Engineer: What surface of the target does the binder cover?

Analyst: It covers several helices and adjoining loops of a helix-turn-helix transcriptional regulator from Actinoalloteichus, possibly just one domain of the protein. The binder, a nanobody, lays CDR2 against a largely polar region and CDR3 across a more hydrophobic one. All structures and changes in binding here are predictions, and none is a measurement.

Engineer: I number each chain sequentially, without an antibody scheme.

The target is MTVSDSESWTIAEALNRLIDDYKERTGQPKLSIRALTRQMRSDGVTISHGTLQNLVNGSHGNPGRELQNSLARFFGVSPVYFDAPPTSLEVEVMGRFADLSPERQEAVLQLINDLHAEEHPPGETGDYRPR

The starting nanobody, our first parent sequence, is QVQLQESGGGLEQPGGSLRLSCATSGVTSDINNLGWYRQAPGKQRELVATFIGRGNINYADFVEGRFTISRDNAKNTVYLQMNGLRPEDTAVYYCHAERLVGGFGLSIQYWGQGTQVTVSS

Backbone model:
């Protein structure tokens, strides 16, 4: 299977977008990197101020997957966010989701979970047969 | 599912105090923000104060130390203590929660019905 990689972004580009969104949605437009580091640590992320600064500036090339996962959890995104920007289809889906009522948003999430479970049933090797 | 119910609004004199309460249910560990917004007639809804994540709090600049957000987890209640009330604080106050879901910053925003605060001019 061939995967197109016609679009990509640096860790710095991805992270700066997440930080800008975080500032907006939390009402902290003047939030400094130092203050953000404190909020991340208060929320359980292991990161130094210097490491965050270097990631934001682009001086830190390849943070480990564990740090990427911690950042993703803090910002509420999938770890794959750092691999590539969202596609046009993903942006459209996110926008339509945002336009729904909370009740319908919850229903869509439940449907996705149900369908995923149907396509990915618990393991069938060795332990039991679910029929 | 998240449900939010406000109470405690009313009429006050300038300089007076009110305590708003928000009874919460269905709040789980994936709720990232929980707090208060307000909307005056003809204005956009604006943040007043919110808990962010597990231990952070943000107050809007206009609060100027007059309001305090707090919570009682045993009672599943979030409070807004409002002191030094001004006519400009007249608005409908909404309890708000944000649940972060999905991979690209998707969220569900939950709102209560609102409680009116009126500060006489």
């Amino acid at each position: 299977m061939t995967v197109s990689d016609s679009e990509s972004w640096t860790i710095a580009e991805a992270l700066n977008r997440l930080i800008d969104d975080y500032k907006e949605r939390t009402g902290q437009p003047k939030l400094s990197i130092r203050a953000l580091t404190r909020q991340m640590r208060s929320d359980g992320v292991t990161i130094s101020h210097g490491t965050l600064q270097n990631l934001v500036n682009g001086s830190h090339g390849n943070p480990g997957r564990e740090l990427q996962n911690s950042l993703a959890r803090f910002f509420g995104v999938s770890p794959v966010y750092f691999d590539a920007p969202p596609t046009s289809l993903e942006v459209e889906v996110m926008g339509r989701f945002a336009d729904l009522s909370p009740e319908r948003q919850e229903a869509v999430l439940q449907l996705i979970n149900d369908l995923h479970a149907e396509e990915h049933p618990p393991g069938e090797t060795g332990d039991y047969r679910p029929r | 599912q998240v449900q939010l119910q406000e109470s405690g609004g009313g009429l006050e004199q300038p300089g007076g105090s009110l305590r708003l309460s928000c009874a919460t249910s269905g709040v789980t560990s994936d709720i990232n923000n929980l707090g208060w917004y307000r909307q005056a007639p003809g204005k956009q809804r604006e943040l007043v104060a919110t808990f962010i994540g597990r231990g952070n709090i943000n107050y809007a600049d206009f609060v100027e130390g007059r309001f305090t957000i707090s919570r009682d987890n045993a009672k599943n209640t979030v409070y807004l203590q409002m002191n030094g009330l001004r006519p400009e604080d007249t608005a409908v106050y909404y309890c708000h929660a944000e649940r972060l879901v999905g991979g690209f910053g998707l969220s569900i925003q939950y709102w209560g019905q609102g409680t009116q605060v009126t500060v006489s001019s």

What does alanine in place of Asn56 do in CDR2?

Analyst: Asn56 rests against target Gln39 and hydrogen-bonds to its backbone. The mutant is predicted to bind about as well as the parent sequence. Alanine only grazes target Ser42, so that bond seems dispensable, though a new contact between binder Gln1 and target Glu106 may compensate.

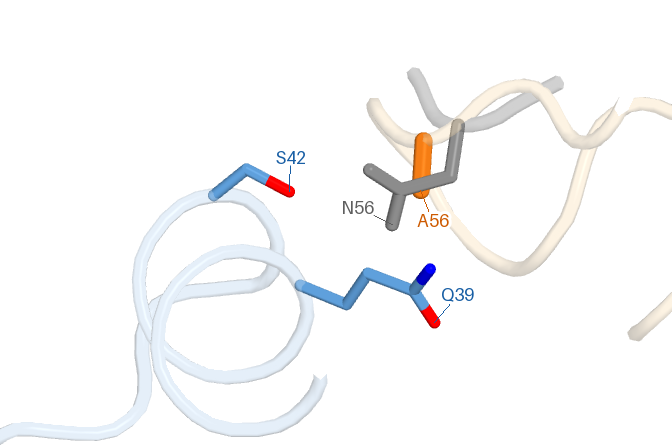
Alanine in place of Asn56 near target Gln39 and Ser42, with the old side chain gray, the new one orange and target residues blue. Only one of the repeated predictions is pictured each time, with dashes for its possible hydrogen bonds; the description keeps to bonds found in a majority of the models.

Engineer: And tyrosine in place of Phe104, in CDR3?

Analyst: Phe104 lies against target Tyr81, Pro86 and Met94. The predicted effect is neutral. Tyrosine keeps only the Met94 contact, and its hydroxyl finds no partner.

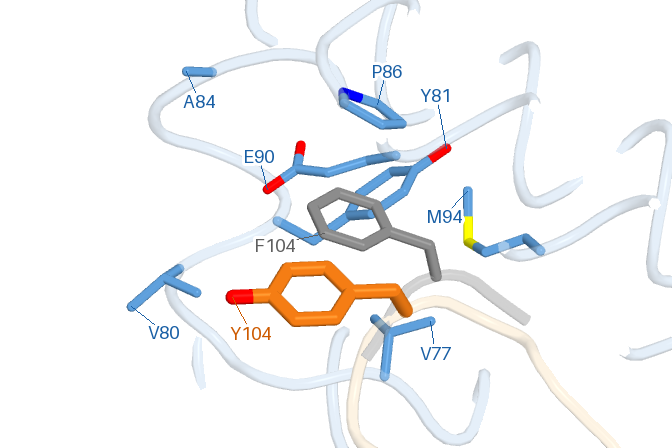
Tyrosine in place of Phe104, with target Tyr81, Pro86 and Met94.

Engineer: What about isoleucine in place of Gln109, also in CDR3?

Analyst: Gln109 only brushes target Pro102 and Gln105. Affinity is expected to stay level. Isoleucine is just as peripheral, so it probably buries little hydrophobic surface.

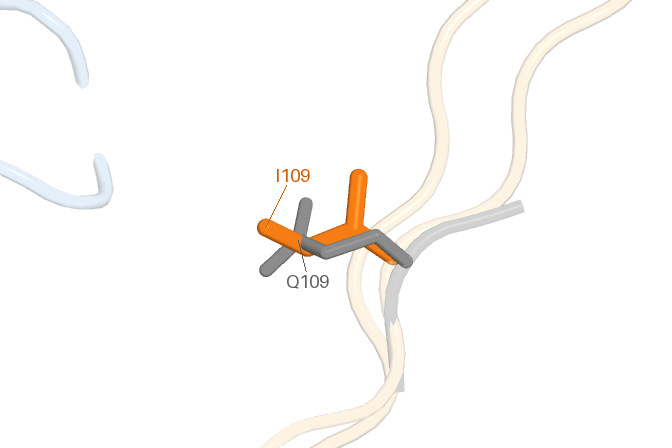
Isoleucine in place of Gln109, with no target residue close enough to draw.

Engineer: Back in CDR2, how does tyrosine in place of Asn58 fare?

Analyst: Asn58 hydrogen-bonds to the backbone of target Thr26 and touches Gln28. Predicted binding hardly moves. The ring settles against target Arg38 and Gln39 instead, perhaps trading one useful contact for another.

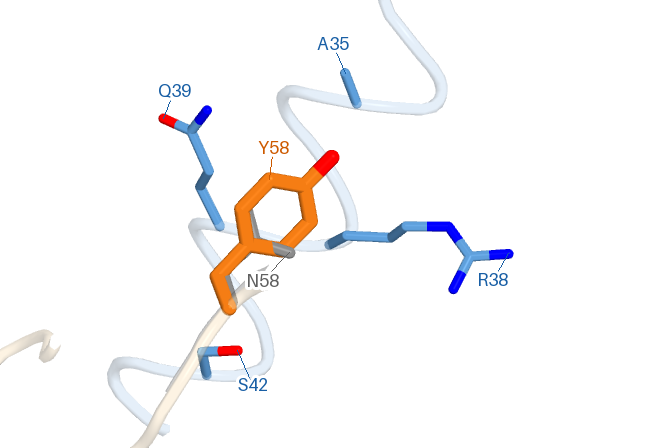
Tyrosine in place of Asn58 near target Arg38 and Gln39, with the old binder laid onto the new pose.

Engineer: Suppose CDR3 has glutamine in place of Gly103.

Analyst: Gly103 makes a backbone-to-backbone hydrogen bond with target Ser78. No real change in affinity is expected. Glutamine leans on Ser78 without that bond, while binder Asn33 gains a hydrogen bond to the backbone of target Arg25 and binder Arg54 a salt bridge to target Asp43. These may offset the loss.

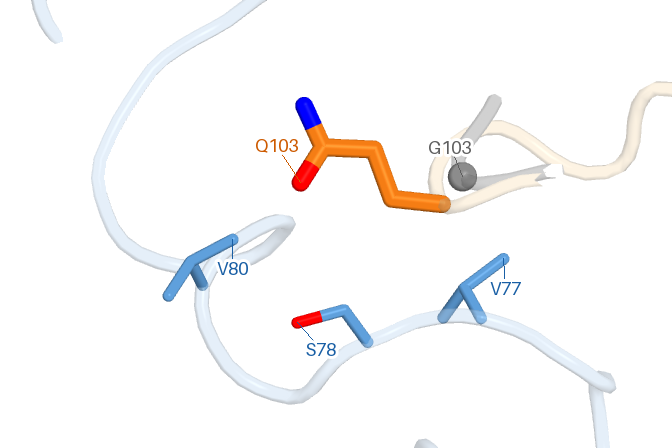
Glutamine in place of Gly103, with target Val77, Ser78 and Val80.

Engineer: What follows from proline in place of Arg54, in CDR2?

Analyst: Arg54 has hydrogen bonds with target Asp43 that involve the backbone of each residue. This mutant is predicted to bind much like the parent sequence. Proline, which has no backbone NH to donate, simply rests against Asp43, and binder Asn33 again reaches the Arg25 backbone. The arginine seems replaceable.

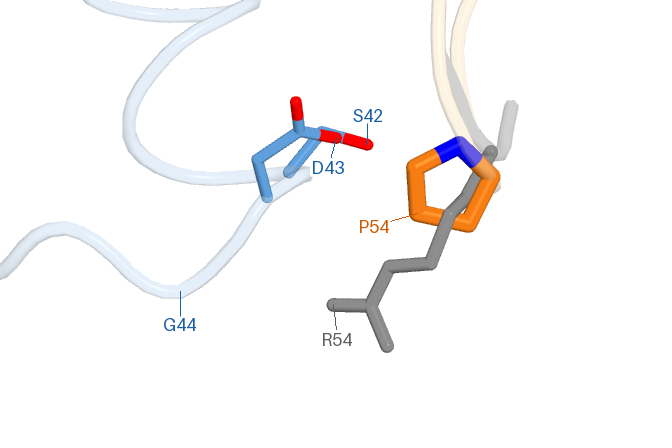
Proline in place of Arg54, with target Ser42, Asp43 and Gly44.

Engineer: And aspartate in place of Tyr110, at the end of CDR3?

Analyst: Tyr110 touches target Pro102 and Glu106 and hydrogen-bonds to the latter. The predicted effect is negligible. Aspartate only skims Pro102. Binder Ile108 shifts from Pro102 to target Leu109, and binder Val101 leaves target Phe97, while binder Gln1 and Arg54 gain contacts. The rearrangements may cancel out.

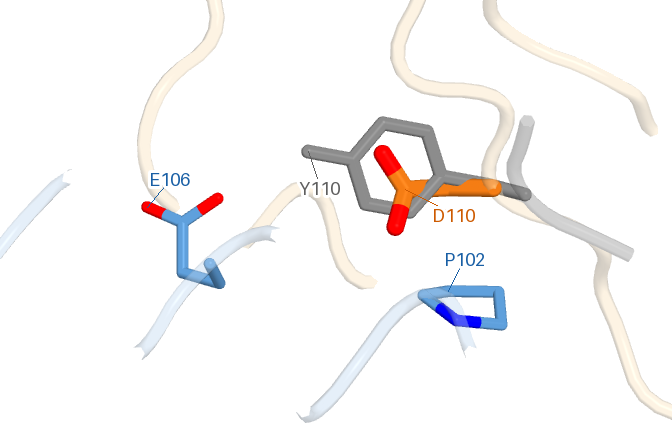
Aspartate in place of Tyr110, with target Pro102 and Glu106.

Engineer: What does methionine in place of Leu100 do in that loop?

Analyst: Leu100 lightly touches target Arg25, Phe75 and Gly76. The swap is expected to leave affinity where it is. Methionine sits against Gly76, probably too similar in size and character to matter. The parent sequence is still the starting one.

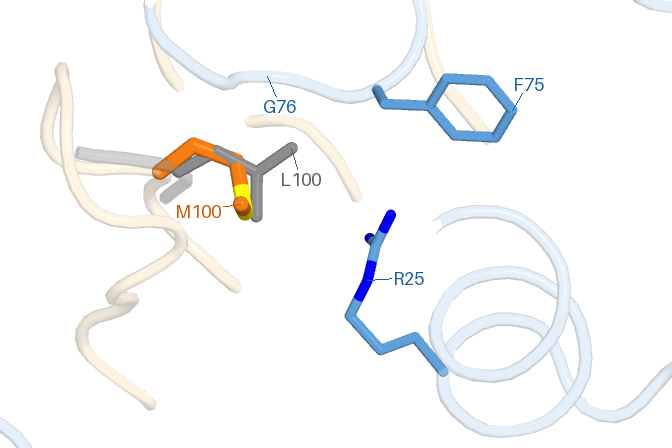
Methionine in place of Leu100, with target Arg25, Phe75 and Gly76.

Engineer: How about arginine in place of Phe104?

Analyst: This removes the ring lying against target Tyr81, Pro86 and Met94. It is expected to enhance affinity, and the mutant becomes the parent sequence. Arginine keeps the Tyr81 contact, hydrogen-bonds to the backbone of target Ala84 and forms a salt bridge with target Glu90. Binder Asn33 also bonds to the Arg25 backbone. A flexible chain with a polar tip may suit this mixed site, though that does not establish a need for charge.

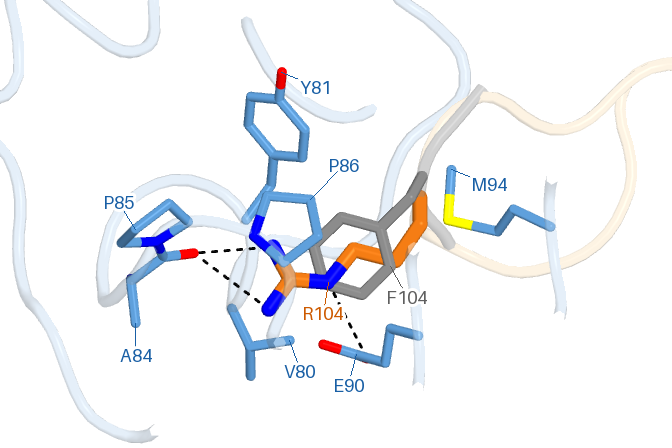
Arginine in place of Phe104, with target Tyr81, Ala84 and Glu90.

Engineer: What if CDR3 takes both alanine in place of Glu98 and methionine in place of Val101?

Analyst: Glu98 lies against target Arg25 and forms a salt bridge with it, and Val101 contacts target Phe97 and Leu109. The predicted effect is strongly negative. The mutant has no reliable placement on the target, so I cannot describe new contacts. Alanine might leave a gap or methionine might crowd its site, but neither can be blamed separately.

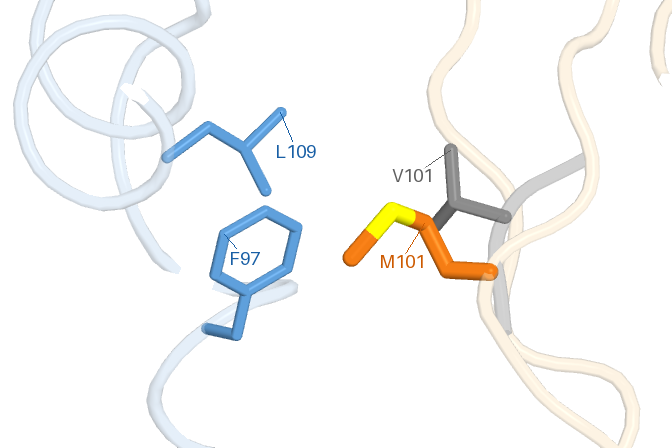
Methionine in place of Val101, with target Phe97 and Leu109.

Engineer: And valine in place of Arg104?

Analyst: Arg104 engages target Tyr81, Ala84 and Glu90. The mutant is predicted to bind about equally well, so arginine stays. Valine contacts only target Met94. The salt bridge therefore seems unnecessary, and shedding the aromatic ring may be what helps at this position.

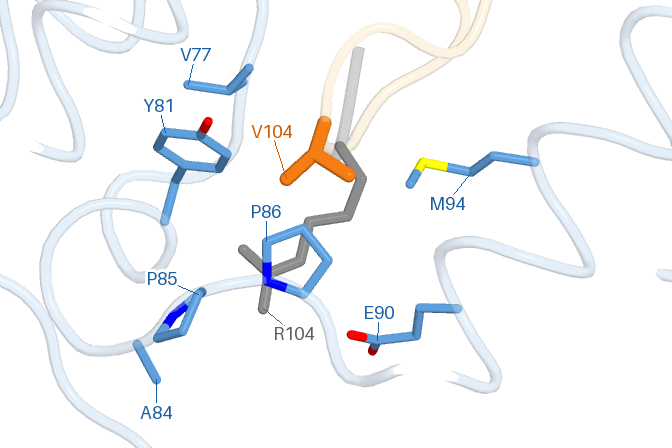
Valine in place of Arg104, with target Tyr81, Glu90 and Met94.

Engineer: In CDR1, what does arginine in place of Asn32 do?

Analyst: Asn32 makes only glancing contact with target Arg25. Predicted affinity is essentially unchanged. Arginine brings a like charge close to Arg25 but hydrogen-bonds to the backbone of target Phe74, which may compensate. Binder Arg99 also loses its salt bridge to target Glu106, and binder Leu100 its contact with Arg25.

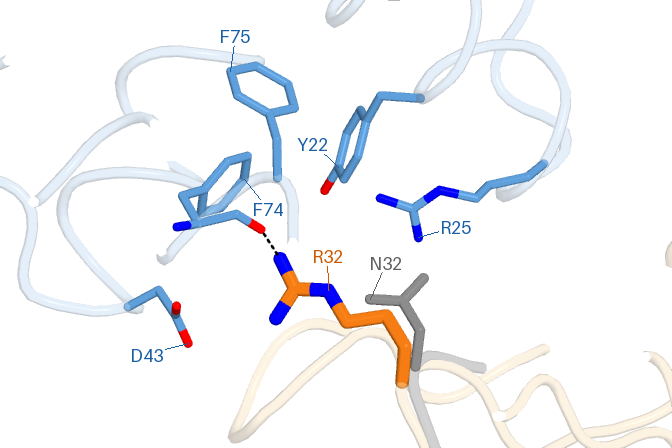
Arginine in place of Asn32, with target Arg25 and Phe74.

Engineer: What about tyrosine in place of Ile52, in CDR2?

Analyst: Ile52 nestles against target Tyr22 and Thr26. The swap is expected to reduce affinity sharply. Tyrosine meets target Gln39 and Phe74 instead, and binder Asn33 and Asn58 lose hydrogen bonds to the backbone of target Arg25 and Gly27. The ring is probably too large for the isoleucine's niche and disturbs its neighbors.

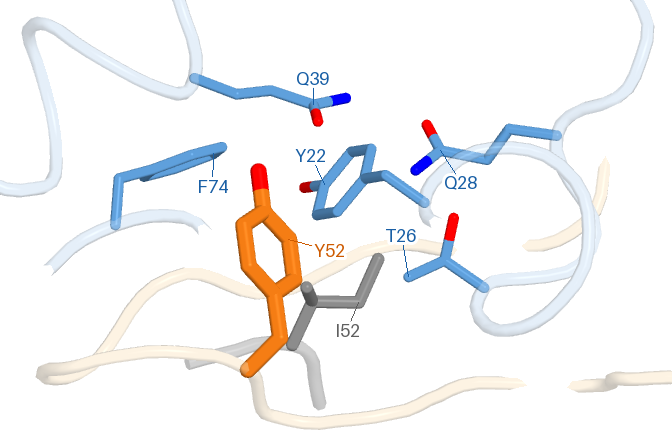
Tyrosine in place of Ile52, with target Tyr22, Thr26, Gln39 and Phe74.

Engineer: And phenylalanine in place of Asn33, in CDR1?

Analyst: Asn33 hydrogen-bonds to the backbone of target Arg25. This mutant is predicted to bind worse. The ring takes over target Tyr22 and Thr26, while binder Ile52 leaves them for target Gln39 and binder Asn56 loses its bond there. Despite added contacts from the framework, displacing Ile52 appears costly.

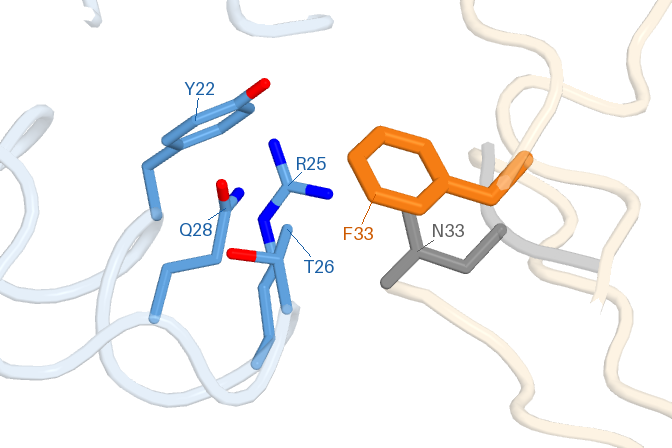
Phenylalanine in place of Asn33, with target Tyr22, Arg25 and Thr26.

Engineer: How does aspartate in place of Asn32 fare?

Analyst: Asn32 is still at the fringe of target Arg25. The predicted effect is positive, and this becomes the parent sequence. Aspartate touches Arg25 just as lightly, and binder Asn33 loses its bond to that residue's backbone, so the contacts do not explain the gain. Longer-range attraction is possible, but arginine here carries no clear predicted penalty, so charge is at best a partial explanation.

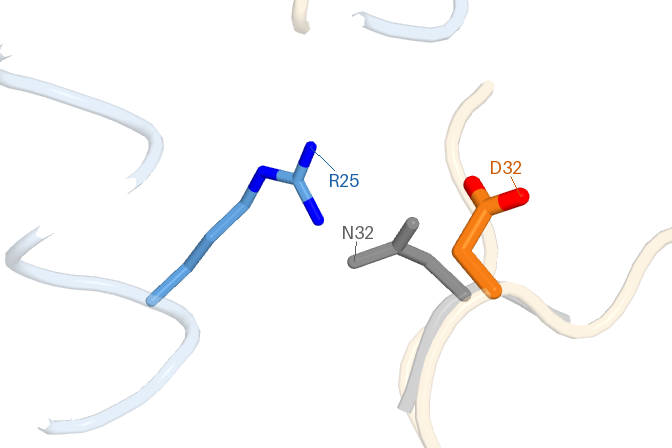
Aspartate in place of Asn32, with target Arg25.

Engineer: Next door, what about glycine in place of Asn33?

Analyst: Asn33 now only grazes target Arg25 and Thr26. The swap is expected to reduce affinity. Glycine makes no lasting contact, although binder Asp32 and Asp61 gain salt bridges to target Arg25 and Lys30. With phenylalanine also disfavored, a modest side chain may be needed to support the loop without crowding it.

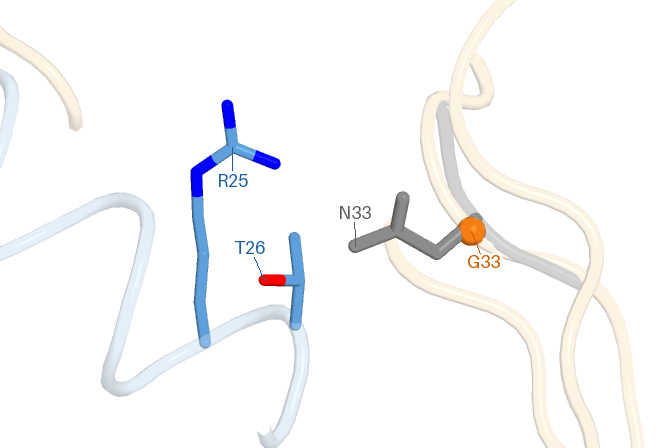
Glycine in place of Asn33, with target Arg25 and Thr26.

Engineer: Take asparagine in place of Gly55, in CDR2, together with leucine in place of Glu98, in CDR3.

Analyst: The Gly55 backbone hydrogen-bonds to target Ser42 and Asp43, and Glu98 has its salt bridge with target Arg25. The mutant is predicted to bind better and becomes the parent sequence. Asn55 rests against Ser42 with hydrogen bonds involving both backbones, and Leu98 lies along Arg25. Binder Asn33 regains its bond to Arg25, while binder Arg54 loses its bonds to Asp43. Neither swap earns separate credit, but the salt bridge is evidently dispensable here, perhaps because leucine can cover arginine's aliphatic stem.

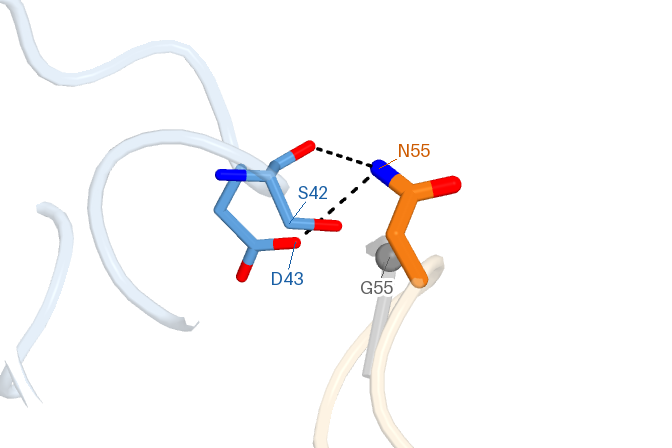
Asparagine in place of Gly55, with target Ser42 and Asp43.

Engineer: What does valine in place of Gly105 do in CDR3?

Analyst: Gly105 just brushes target Val77. The mutant is predicted to bind far worse. Valine meets target Asp21 instead, and new polar contacts from binder Asp32 and Arg54 do not rescue it. The loop may need glycine's small size or backbone freedom to lie correctly.

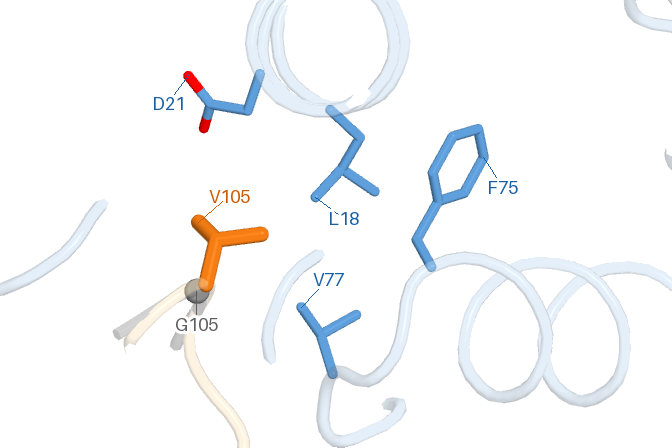
Valine in place of Gly105, with target Asp21 and Val77.

Engineer: Which design comes out best overall?

Analyst: The one carrying Asp32, Asn55, Leu98 and Arg104. It is predicted to bind far better than the start, with a confidently modelled interface.

Its sequence is QVQLQESGGGLEQPGGSLRLSCATSGVTSDIDNLGWYRQAPGKQRELVATFIGRNNINYADFVEGRFTISRDNAKNTVYLQMNGLRPEDTAVYYCHALRLVGGRGLSIQYWGQGTQVTVSS

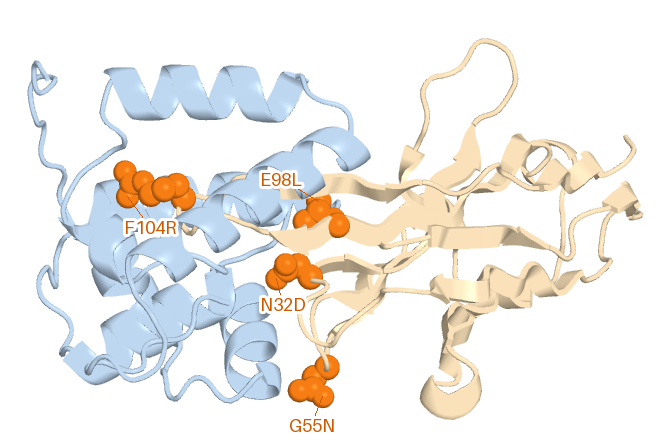
The final complex, with the target pale blue, the binder pale orange and side chains that differ from the start as orange spheres.

Engineer: So what does this target want from a binder?

Analyst: The predictions favor a compact hydrophobic residue, Ile52, against target Tyr22 and Thr26. Around target Arg25 they favor Asp32 and a modest polar Asn33. They also favor Leu98 along Arg25 and Asn55 at target Ser42, though only as a pair.

In CDR3, binder Val101, Leu106 and Ile108 cover the hydrophobic patch of target Met94, Phe97 and Leu109, though none is varied alone. Position 104 does better in the predictions with arginine or valine than with an aromatic ring. In the final model, Arg104 lies against target Tyr81, Pro86 and Met94 and bonds to the Ala84 and Pro85 backbone, without the Glu90 salt bridge. Binder positions 54, 56, 58, 100, 103, 109 and 110 each tolerate the swap tried.

The predictions argue against aromatic bulk at binder positions 33 and 52, glycine at 33, valine in place of Gly105, and Ala98 combined with Met101. Overall, they favor preserving fit and loop shape over collecting salt bridges.